The target is the albumin domain of rat vitamin D-binding protein.

Target sequence: LLLLTTMSNRVCSQYAAYGKEKSRMSHLIKLAQKVPTANLEDVLPLAEDLTEILSRCCKSTSEDCMARELPEHTLKICGNLSKKNSKFEECCYETTPMGIFMCSYFMPTAEPLQLPAIKLPTSKDLCGQSATQAMDQYTFELSRRTQVPEVFLSKVLDTTLKTLRECCDTQDSVSCFSTQSPLMKR

Starting minibinder sequence: MKELLKLMRKIIKKYRPIAKANKKIAKKLKIGDENADDAVDEEDKSHGELFNIFRSLYRYLVKNADKMTKEEYEEYDRLLSQLFFILFDLKDLD

In silico complex, binder last:
Amino acid sequence: LLLLTTMSNRVCSQYAAYGKEKSRMSHLIKLAQKVPTANLEDVLPLAEDLTEILSRCCKSTSEDCMARELPEHTLKICGNLSKKNSKFEECCYETTPMGIFMCSYFMPTAEPLQLPAIKLPTSKDLCGQSATQAMDQYTFELSRRTQVPEVFLSKVLDTTLKTLRECCDTQDSVSCFSTQSPLMKR
Amino acid sequence: MKELLKLMRKIIKKYRPIAKANKKIAKKLKIGDENADDAVDEEDKSHGELFNIFRSLYRYLVKNADKMTKEEYEEYDRLLSQLFFILFDLKDLD
Repeated sequence: LLLLTTMSNRVCSQYAAYGKEKSRMSHLIKLAQKVPTANLEDVLPLAEDLTEILSRCCKSTSEDCMARELPEHTLKICGNLSKKNSKFEECCYETTPMGIFMCSYFMPTAEPLQLPAIKLPTSKDLCGQSATQAMDQYTFELSRRTQVPEVFLSKVLDTTLKTLRECCDTQDSVSCFSTQSPLMKR
Repeated sequence: MKELLKLMRKIIKKYRPIAKANKKIAKKLKIGDENADDAVDEEDKSHGELFNIFRSLYRYLVKNADKMTKEEYEEYDRLLSQLFFILFDLKDLD
């Protein structure tokens, strides 16, 4: 089926261009925008699972690698999200794992939640041992509040989080954070 | 079947230029062009429209593949894959 080959080629091209970590962030952003009512613990494992599948399948010579991996991945999608979002519930009535995955992958962004303004990560959060968790939480919270396309949000997050992480090596991280972060107050 | 294949070709003809335009907009966004936000909103609308069409056509293939001739199946599969390619181009701005 040319569909599977087309899907594999396109997702692997993006994975090769982004690298593993940026692919993971991209998938997290997209999921947060599709189901803003979910929690981070609902969507982060799905972003991670897809990224791990791509890390295996995009290096594989087997054209059916994605087809073998999708059944378990789609069970996780539906287990985590079908009761959190009616559009995902609808996706889970597709009769094939490929159908479920395409429904999920191409789902349009939802209306953003009207939530209090997001708080920037503190220097304590971003410069400590839990930096990855803080970045993922911030990424999720920012993404669920907006319909800004993933490619732009990813660029803003990369720039902002990189700049703030560089503050961790300065003498006054708190002052550095305050100076560098005006765009994060959207 | 002939009418359905003709419809699929018409849909491809409609949406392929839109996807090409979106690729140009993605290049402009990487260089900071402020007009890109409006173009991105238009992409989301076109993406949603094509995705709904694509889902219907995919379901038809799943349900009816065993009732198609080999030539019909191959042409349907070819056209559906072209729509899928366009759908990726509308979804991803890279």

All structures and binding effects described here were computed, and experiments would be needed to confirm them.

## Variant 1: positions 73 and 84

With Tyr73→Met and Phe84→Tyr, the binder underperformed the starting design in silico. Met73 lost a marginal contact with the target's Leu1. Tyr84 stayed against the target's Leu3, Thr6, Met7, Met102 and Phe106 but no longer reached Met98. Burying a hydroxyl in such nonpolar surroundings may have been costly, although neither change was tested alone. The starting design remained the baseline.

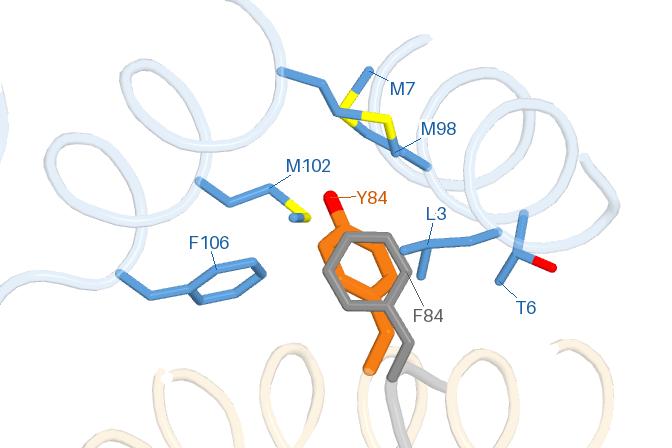
Phe84→Tyr, with the old side chain in gray, the new one in orange, and target residues including Leu3, Met102 and Phe106 in blue. The close-ups each come from a single predicted structure, whose polar contacts are dashed; the text goes by what most predictions agree on, which may be fewer bonds.

## Variant 2: positions 51, 78 and 87

The modelled interface deteriorated sharply with Phe51→Asp, Arg78→Trp and Leu87→Met. In the baseline, Phe51 and Leu87 both lay against the target's Phe106, Phe51 also met Cys103, and Arg78 grazed Leu2. The variant could not be placed reliably on the target and was dropped. One plausible cause was the charged aspartate replacing a ring in a hydrophobic patch.

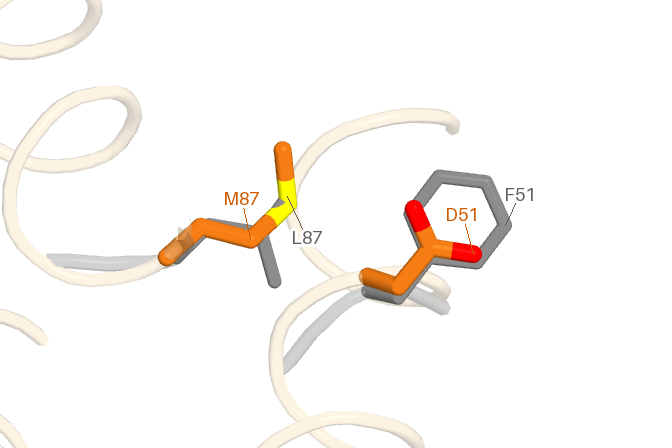
Phe51→Asp and Leu87→Met, with the old binder overlaid on the new pose and no target residue near enough to draw.

## Variant 3: position 87

Leu87→Met alone performed about as well as the baseline in silico and was not kept. Methionine, also nonpolar, preserved the contact with the target's Phe106. The previous decline therefore probably came from Asp51, Trp78 or both.

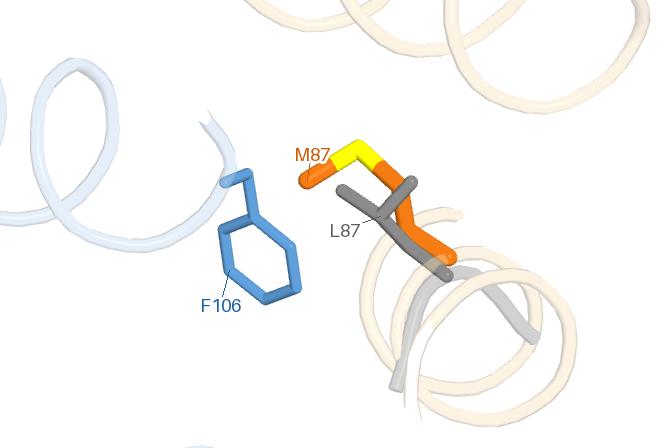
Leu87→Met beside the target's Phe106.

## Variant 4: positions 55 and 81

Arg55→His with Ser81→Arg was expected to hurt binding, so the baseline stood. Position 55 exchanged a salt bridge to the target's Glu94 for packing against Met102 and Cys103. Arg81 still touched the target's Leu2 but lacked serine's hydrogen bond to the Leu3 backbone, and the binder's nearby Asp77 lost its hold on Leu2. A long side chain at 81 may have crowded the start of this target helix.

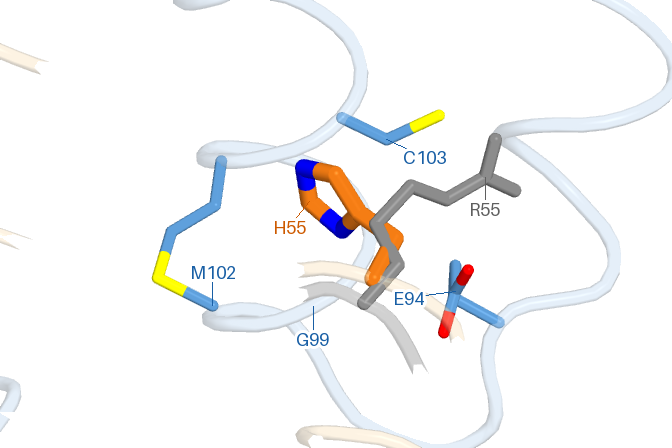
Arg55→His near the target's Glu94, Gly99, Met102 and Cys103.

## Variant 5: positions 81 and 91

Combining Ser81→Phe and Lys91→Val gave a design that greatly underperformed in silico and was set aside. No dependable binding arrangement emerged. Phenylalanine could not supply serine's hydrogen bond to the target's Leu3, again suggesting that a small polar residue suited position 81. Replacing Lys91, which had rested against the target's Phe106, may also have mattered.

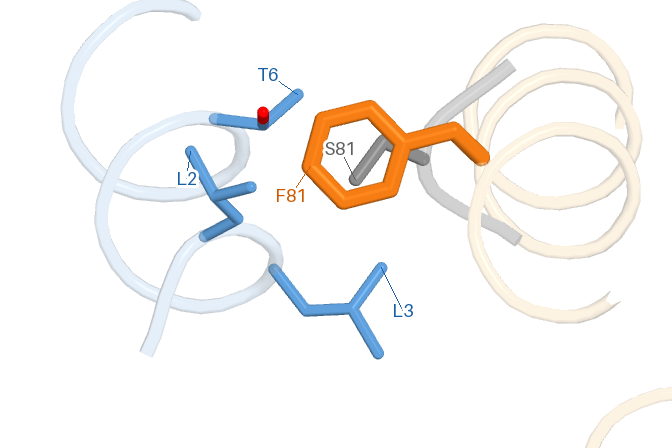
Ser81→Phe with the target's Leu2, Leu3 and Thr6.

## Variant 6: positions 7 and 88

With Leu7→Glu and Phe88→Ala, the modelled interface improved greatly. Position 7 had no persistent target contact before or after. Phe88 had met the target's Met7, Arg10, Val11, Tyr105 and Phe106; Ala88 kept only Arg10 and Phe106, and its backbone took over a hydrogen bond to Arg10 from the binder's Phe85.

The large ring may have kept the binder from settling against the target, though the two changes were not separated. A side chain with many neighbours was evidently not always worth keeping. Both changes entered the baseline.

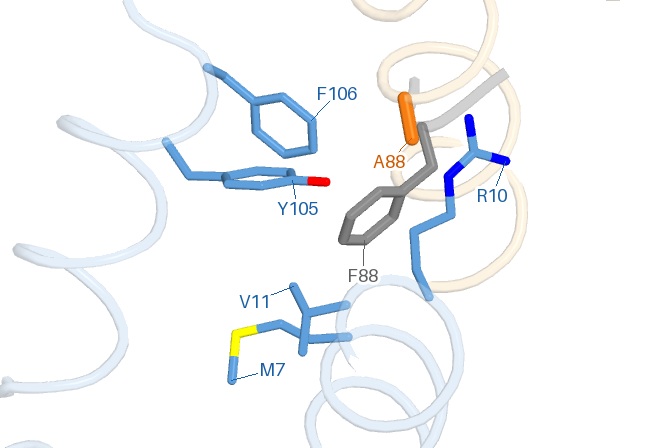
Phe88→Ala among the target's Met7, Arg10, Val11, Tyr105 and Phe106.

## Variant 7: positions 62 and 85

Val62→Leu and Phe85→Tyr together were expected to make little difference, and neither was retained. Leu62 touched the target's Thr96 just as valine had. Phe85 had only brushed the target's Thr6 and Arg10, whereas Tyr85 sat more firmly on Thr6, with no evident net benefit.

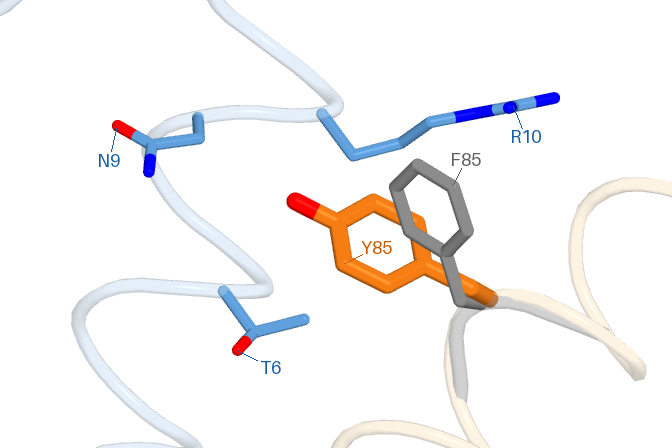
Phe85→Tyr near the target's Thr6, Asn9 and Arg10.

## Variant 8: positions 73 and 93

The pair Tyr73→Leu and Leu93→Trp roughly matched the baseline in silico. Leu73 gave up a faint contact with the target's Leu1, while Trp93 extended leucine's contact with the target's Pro149 to Val151 and Phe152. The contacts did not explain why this broader packing brought no gain. The baseline was unchanged.

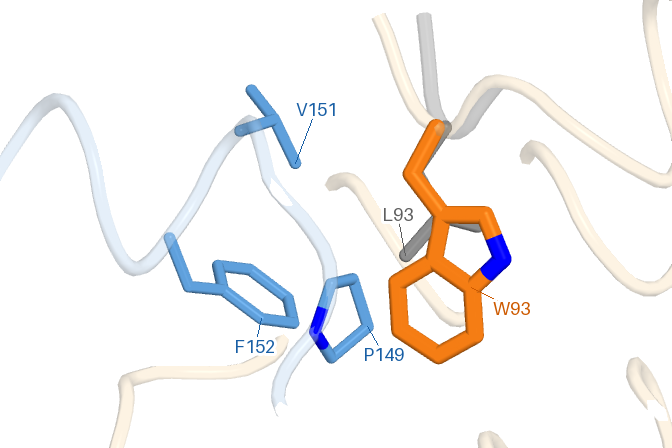
Leu93→Trp with the target's Pro149, Val151 and Phe152.

## Variant 9: positions 36 and 85

A design carrying Ala36→Phe and Phe85→Leu outperformed the baseline in silico and replaced it. Alanine had made no lasting target contact, but Phe36 reached the target's Val148 and Phe152, as did the binder's Ile31. Leu85 fitted against the target's Thr6 and Arg10 more closely than phenylalanine had. Better cover of the hydrophobic patch, a snugger fit at 85, or both could account for the result.

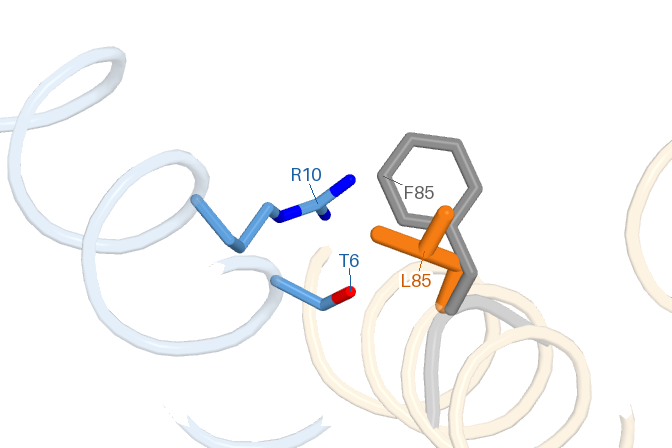
Phe85→Leu beside the target's Thr6 and Arg10.

## Variant 10: positions 44, 55 and 61

Together, Asp44→His, Arg55→Met and Leu61→Met were expected to help slightly. Unlike aspartate, His44 reached the target's Pro108 and Thr109 and hydrogen-bonded to the Thr109 backbone. Met55 gave up the salt bridge to the target's Glu94 but lay along Glu94, Met102 and Cys103, suggesting that nonpolar packing could stand in for the charge pair. Met61 only skimmed the target's Leu1 and Leu3. All three were carried forward, their separate contributions unknown.

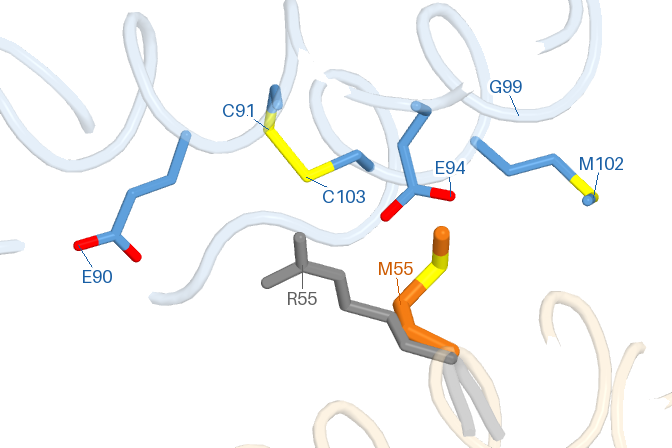
Arg55→Met with target residues including Glu94, Met102 and Cys103.

## Variant 11: position 43

Glu43→Phe improved the modelled interface and joined the baseline. Glutamate had made no stable target contact, and Phe43 merely grazed the target's Pro149, so direct packing explained little. Elsewhere, the binder's His44 moved from the target's Pro108 and Thr109 to the Gln147 backbone, while its Phe84 and Leu93 gained the target's Tyr105 and Val151, respectively. The benefit may have come indirectly, from a small shift in fit or the removal of a charge.

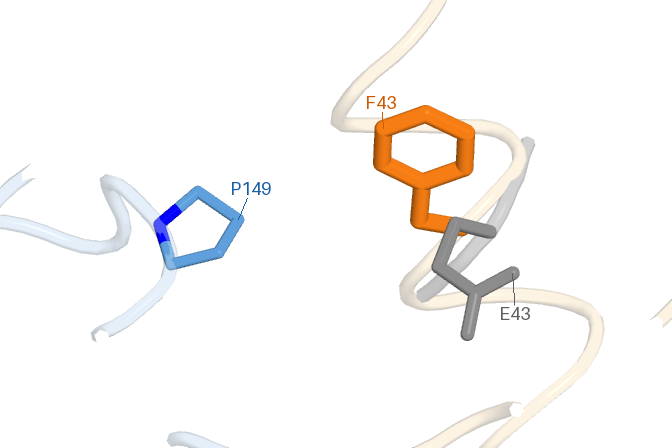
Glu43→Phe near the target's Pro149.

## Variant 12: position 77

After Asp77→Trp, predicted binding was about the same, and aspartate stayed in the baseline. It had touched the target's Leu1 and Leu2 and hydrogen-bonded to the backbone of Leu2 and Leu3. Tryptophan instead leaned on Leu3, so hydrophobic contact perhaps offset the lost bonds.

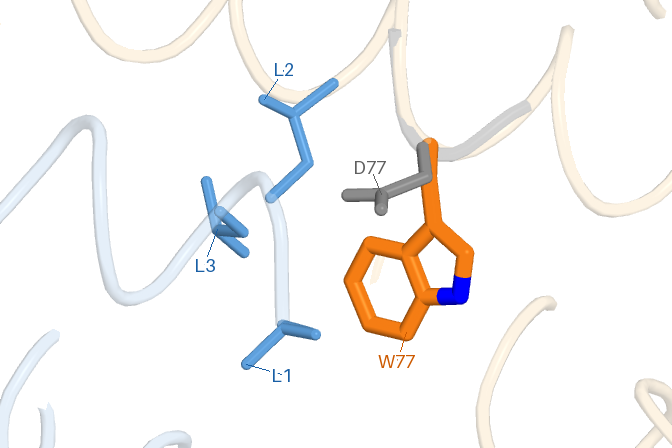
Asp77→Trp beside the target's Leu1, Leu2 and Leu3.

## Variant 13: positions 5, 26 and 73

Leu5→Phe, Ala26→Ser and Tyr73→Phe left the design level with the baseline in silico and were not adopted. Position 5 still made no regular target contact, and position 26 remained at the fringe of the target's Phe152. Phe73 kept the contact with the target's Leu1, which apparently did not require tyrosine's hydroxyl.

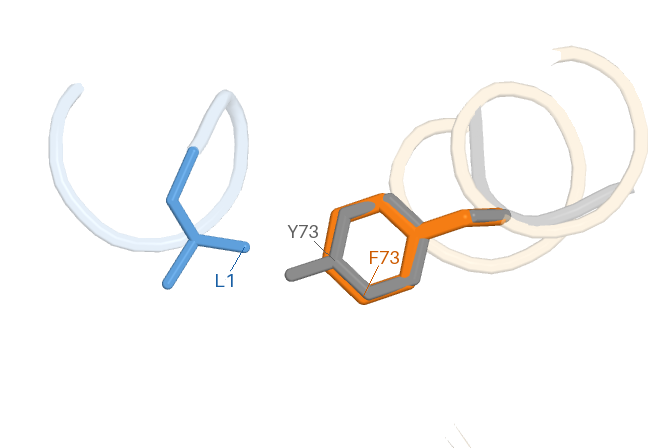
Tyr73→Phe next to the target's Leu1.

## Variant 14: positions 44, 47 and 92

With His44→Asn, His47→Lys and Asp92→Tyr, the modelled interface deteriorated, and the baseline was kept. Asn44 and Lys47 lost the histidines' hydrogen bonds to the target backbone at Gln147 and Phe106, respectively. Asp92 had formed salt bridges with the target's Arg10 and Lys30 and a hydrogen bond with Gln14; the uncharged Tyr92 simply rested against Gln14. Any of these polar losses could have contributed.

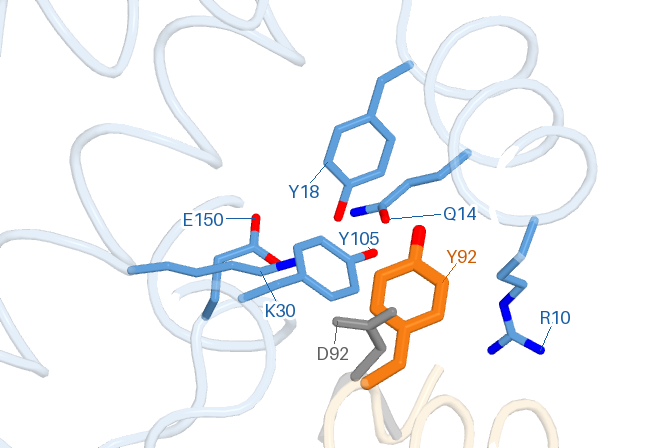
Asp92→Tyr among target residues including Arg10, Gln14 and Lys30.

## Variant 15: position 44

On its own, His44→Asn was expected neither to help nor to hurt, and histidine was retained. The hydrogen bond to the target's Gln147 disappeared again, so it seemed dispensable. That pointed to Lys47, Tyr92 or both as the source of the preceding decline.

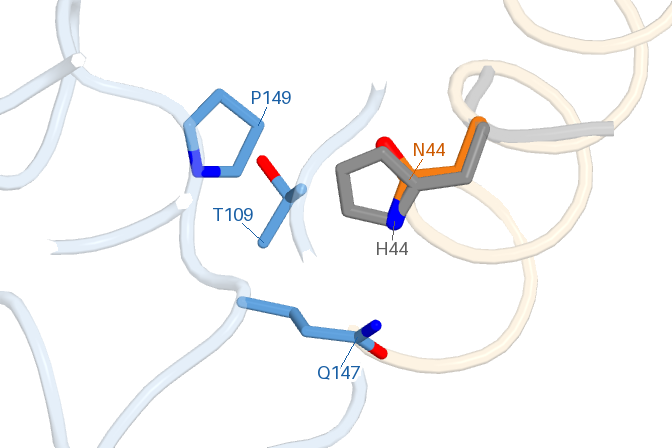
His44→Asn near the target's Thr109, Gln147 and Pro149.

## What the predictions favored

The best design was variant 11, which far outperformed the start in silico and had a confidently predicted interface. It carried Leu7→Glu, Ala36→Phe, Glu43→Phe, Asp44→His, Arg55→Met, Leu61→Met, Phe85→Leu and Phe88→Ala.

Final sequence: MKELLKEMRKIIKKYRPIAKANKKIAKKLKIGDENFDDAVDEFHKSHGELFNIFMSLYRYMVKNADKMTKEEYEEYDRLLSQLFLILADLKDLD

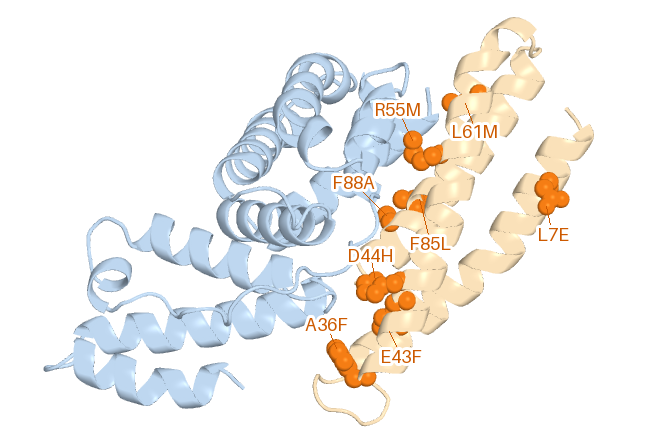
The final complex, with the target in pale blue, the binder in pale orange and side chains that differ from the start as orange spheres.

The predictions favored a hydrophobic centre, with the binder's Phe51, Phe54, Met55, Tyr58, Phe84 and Leu87 covering the target surface around Leu3, Met102, Cys103 and Phe106. A second nonpolar patch, the target's Val148, Pro149 and Phe152, was met by the binder's Leu29, Ile31, Phe36, Val40 and Leu93, with phenylalanine preferred to glutamate at neighbouring position 43.

Near the target's Arg10, the better designs had a small alanine at 88 and leucine at 85, though each arrived alongside another change. Polar contacts completed the modelled interface: the binder's Ser81 and His47 bonded to the target backbone, its Asp89 and Asp92 paired with Arg10, and Asp92 also reached the target's Lys30.

Judging from combined changes, the predictions argued against a charge at 51, a hydroxyl on the ring at 84, bulk at 81 or 88, and replacing His47 and Asp92 together. They favored nonpolar side chains over the target's hydrophobic patches, small ones where the helices came close, and acidic ones opposite its Arg10 and Lys30.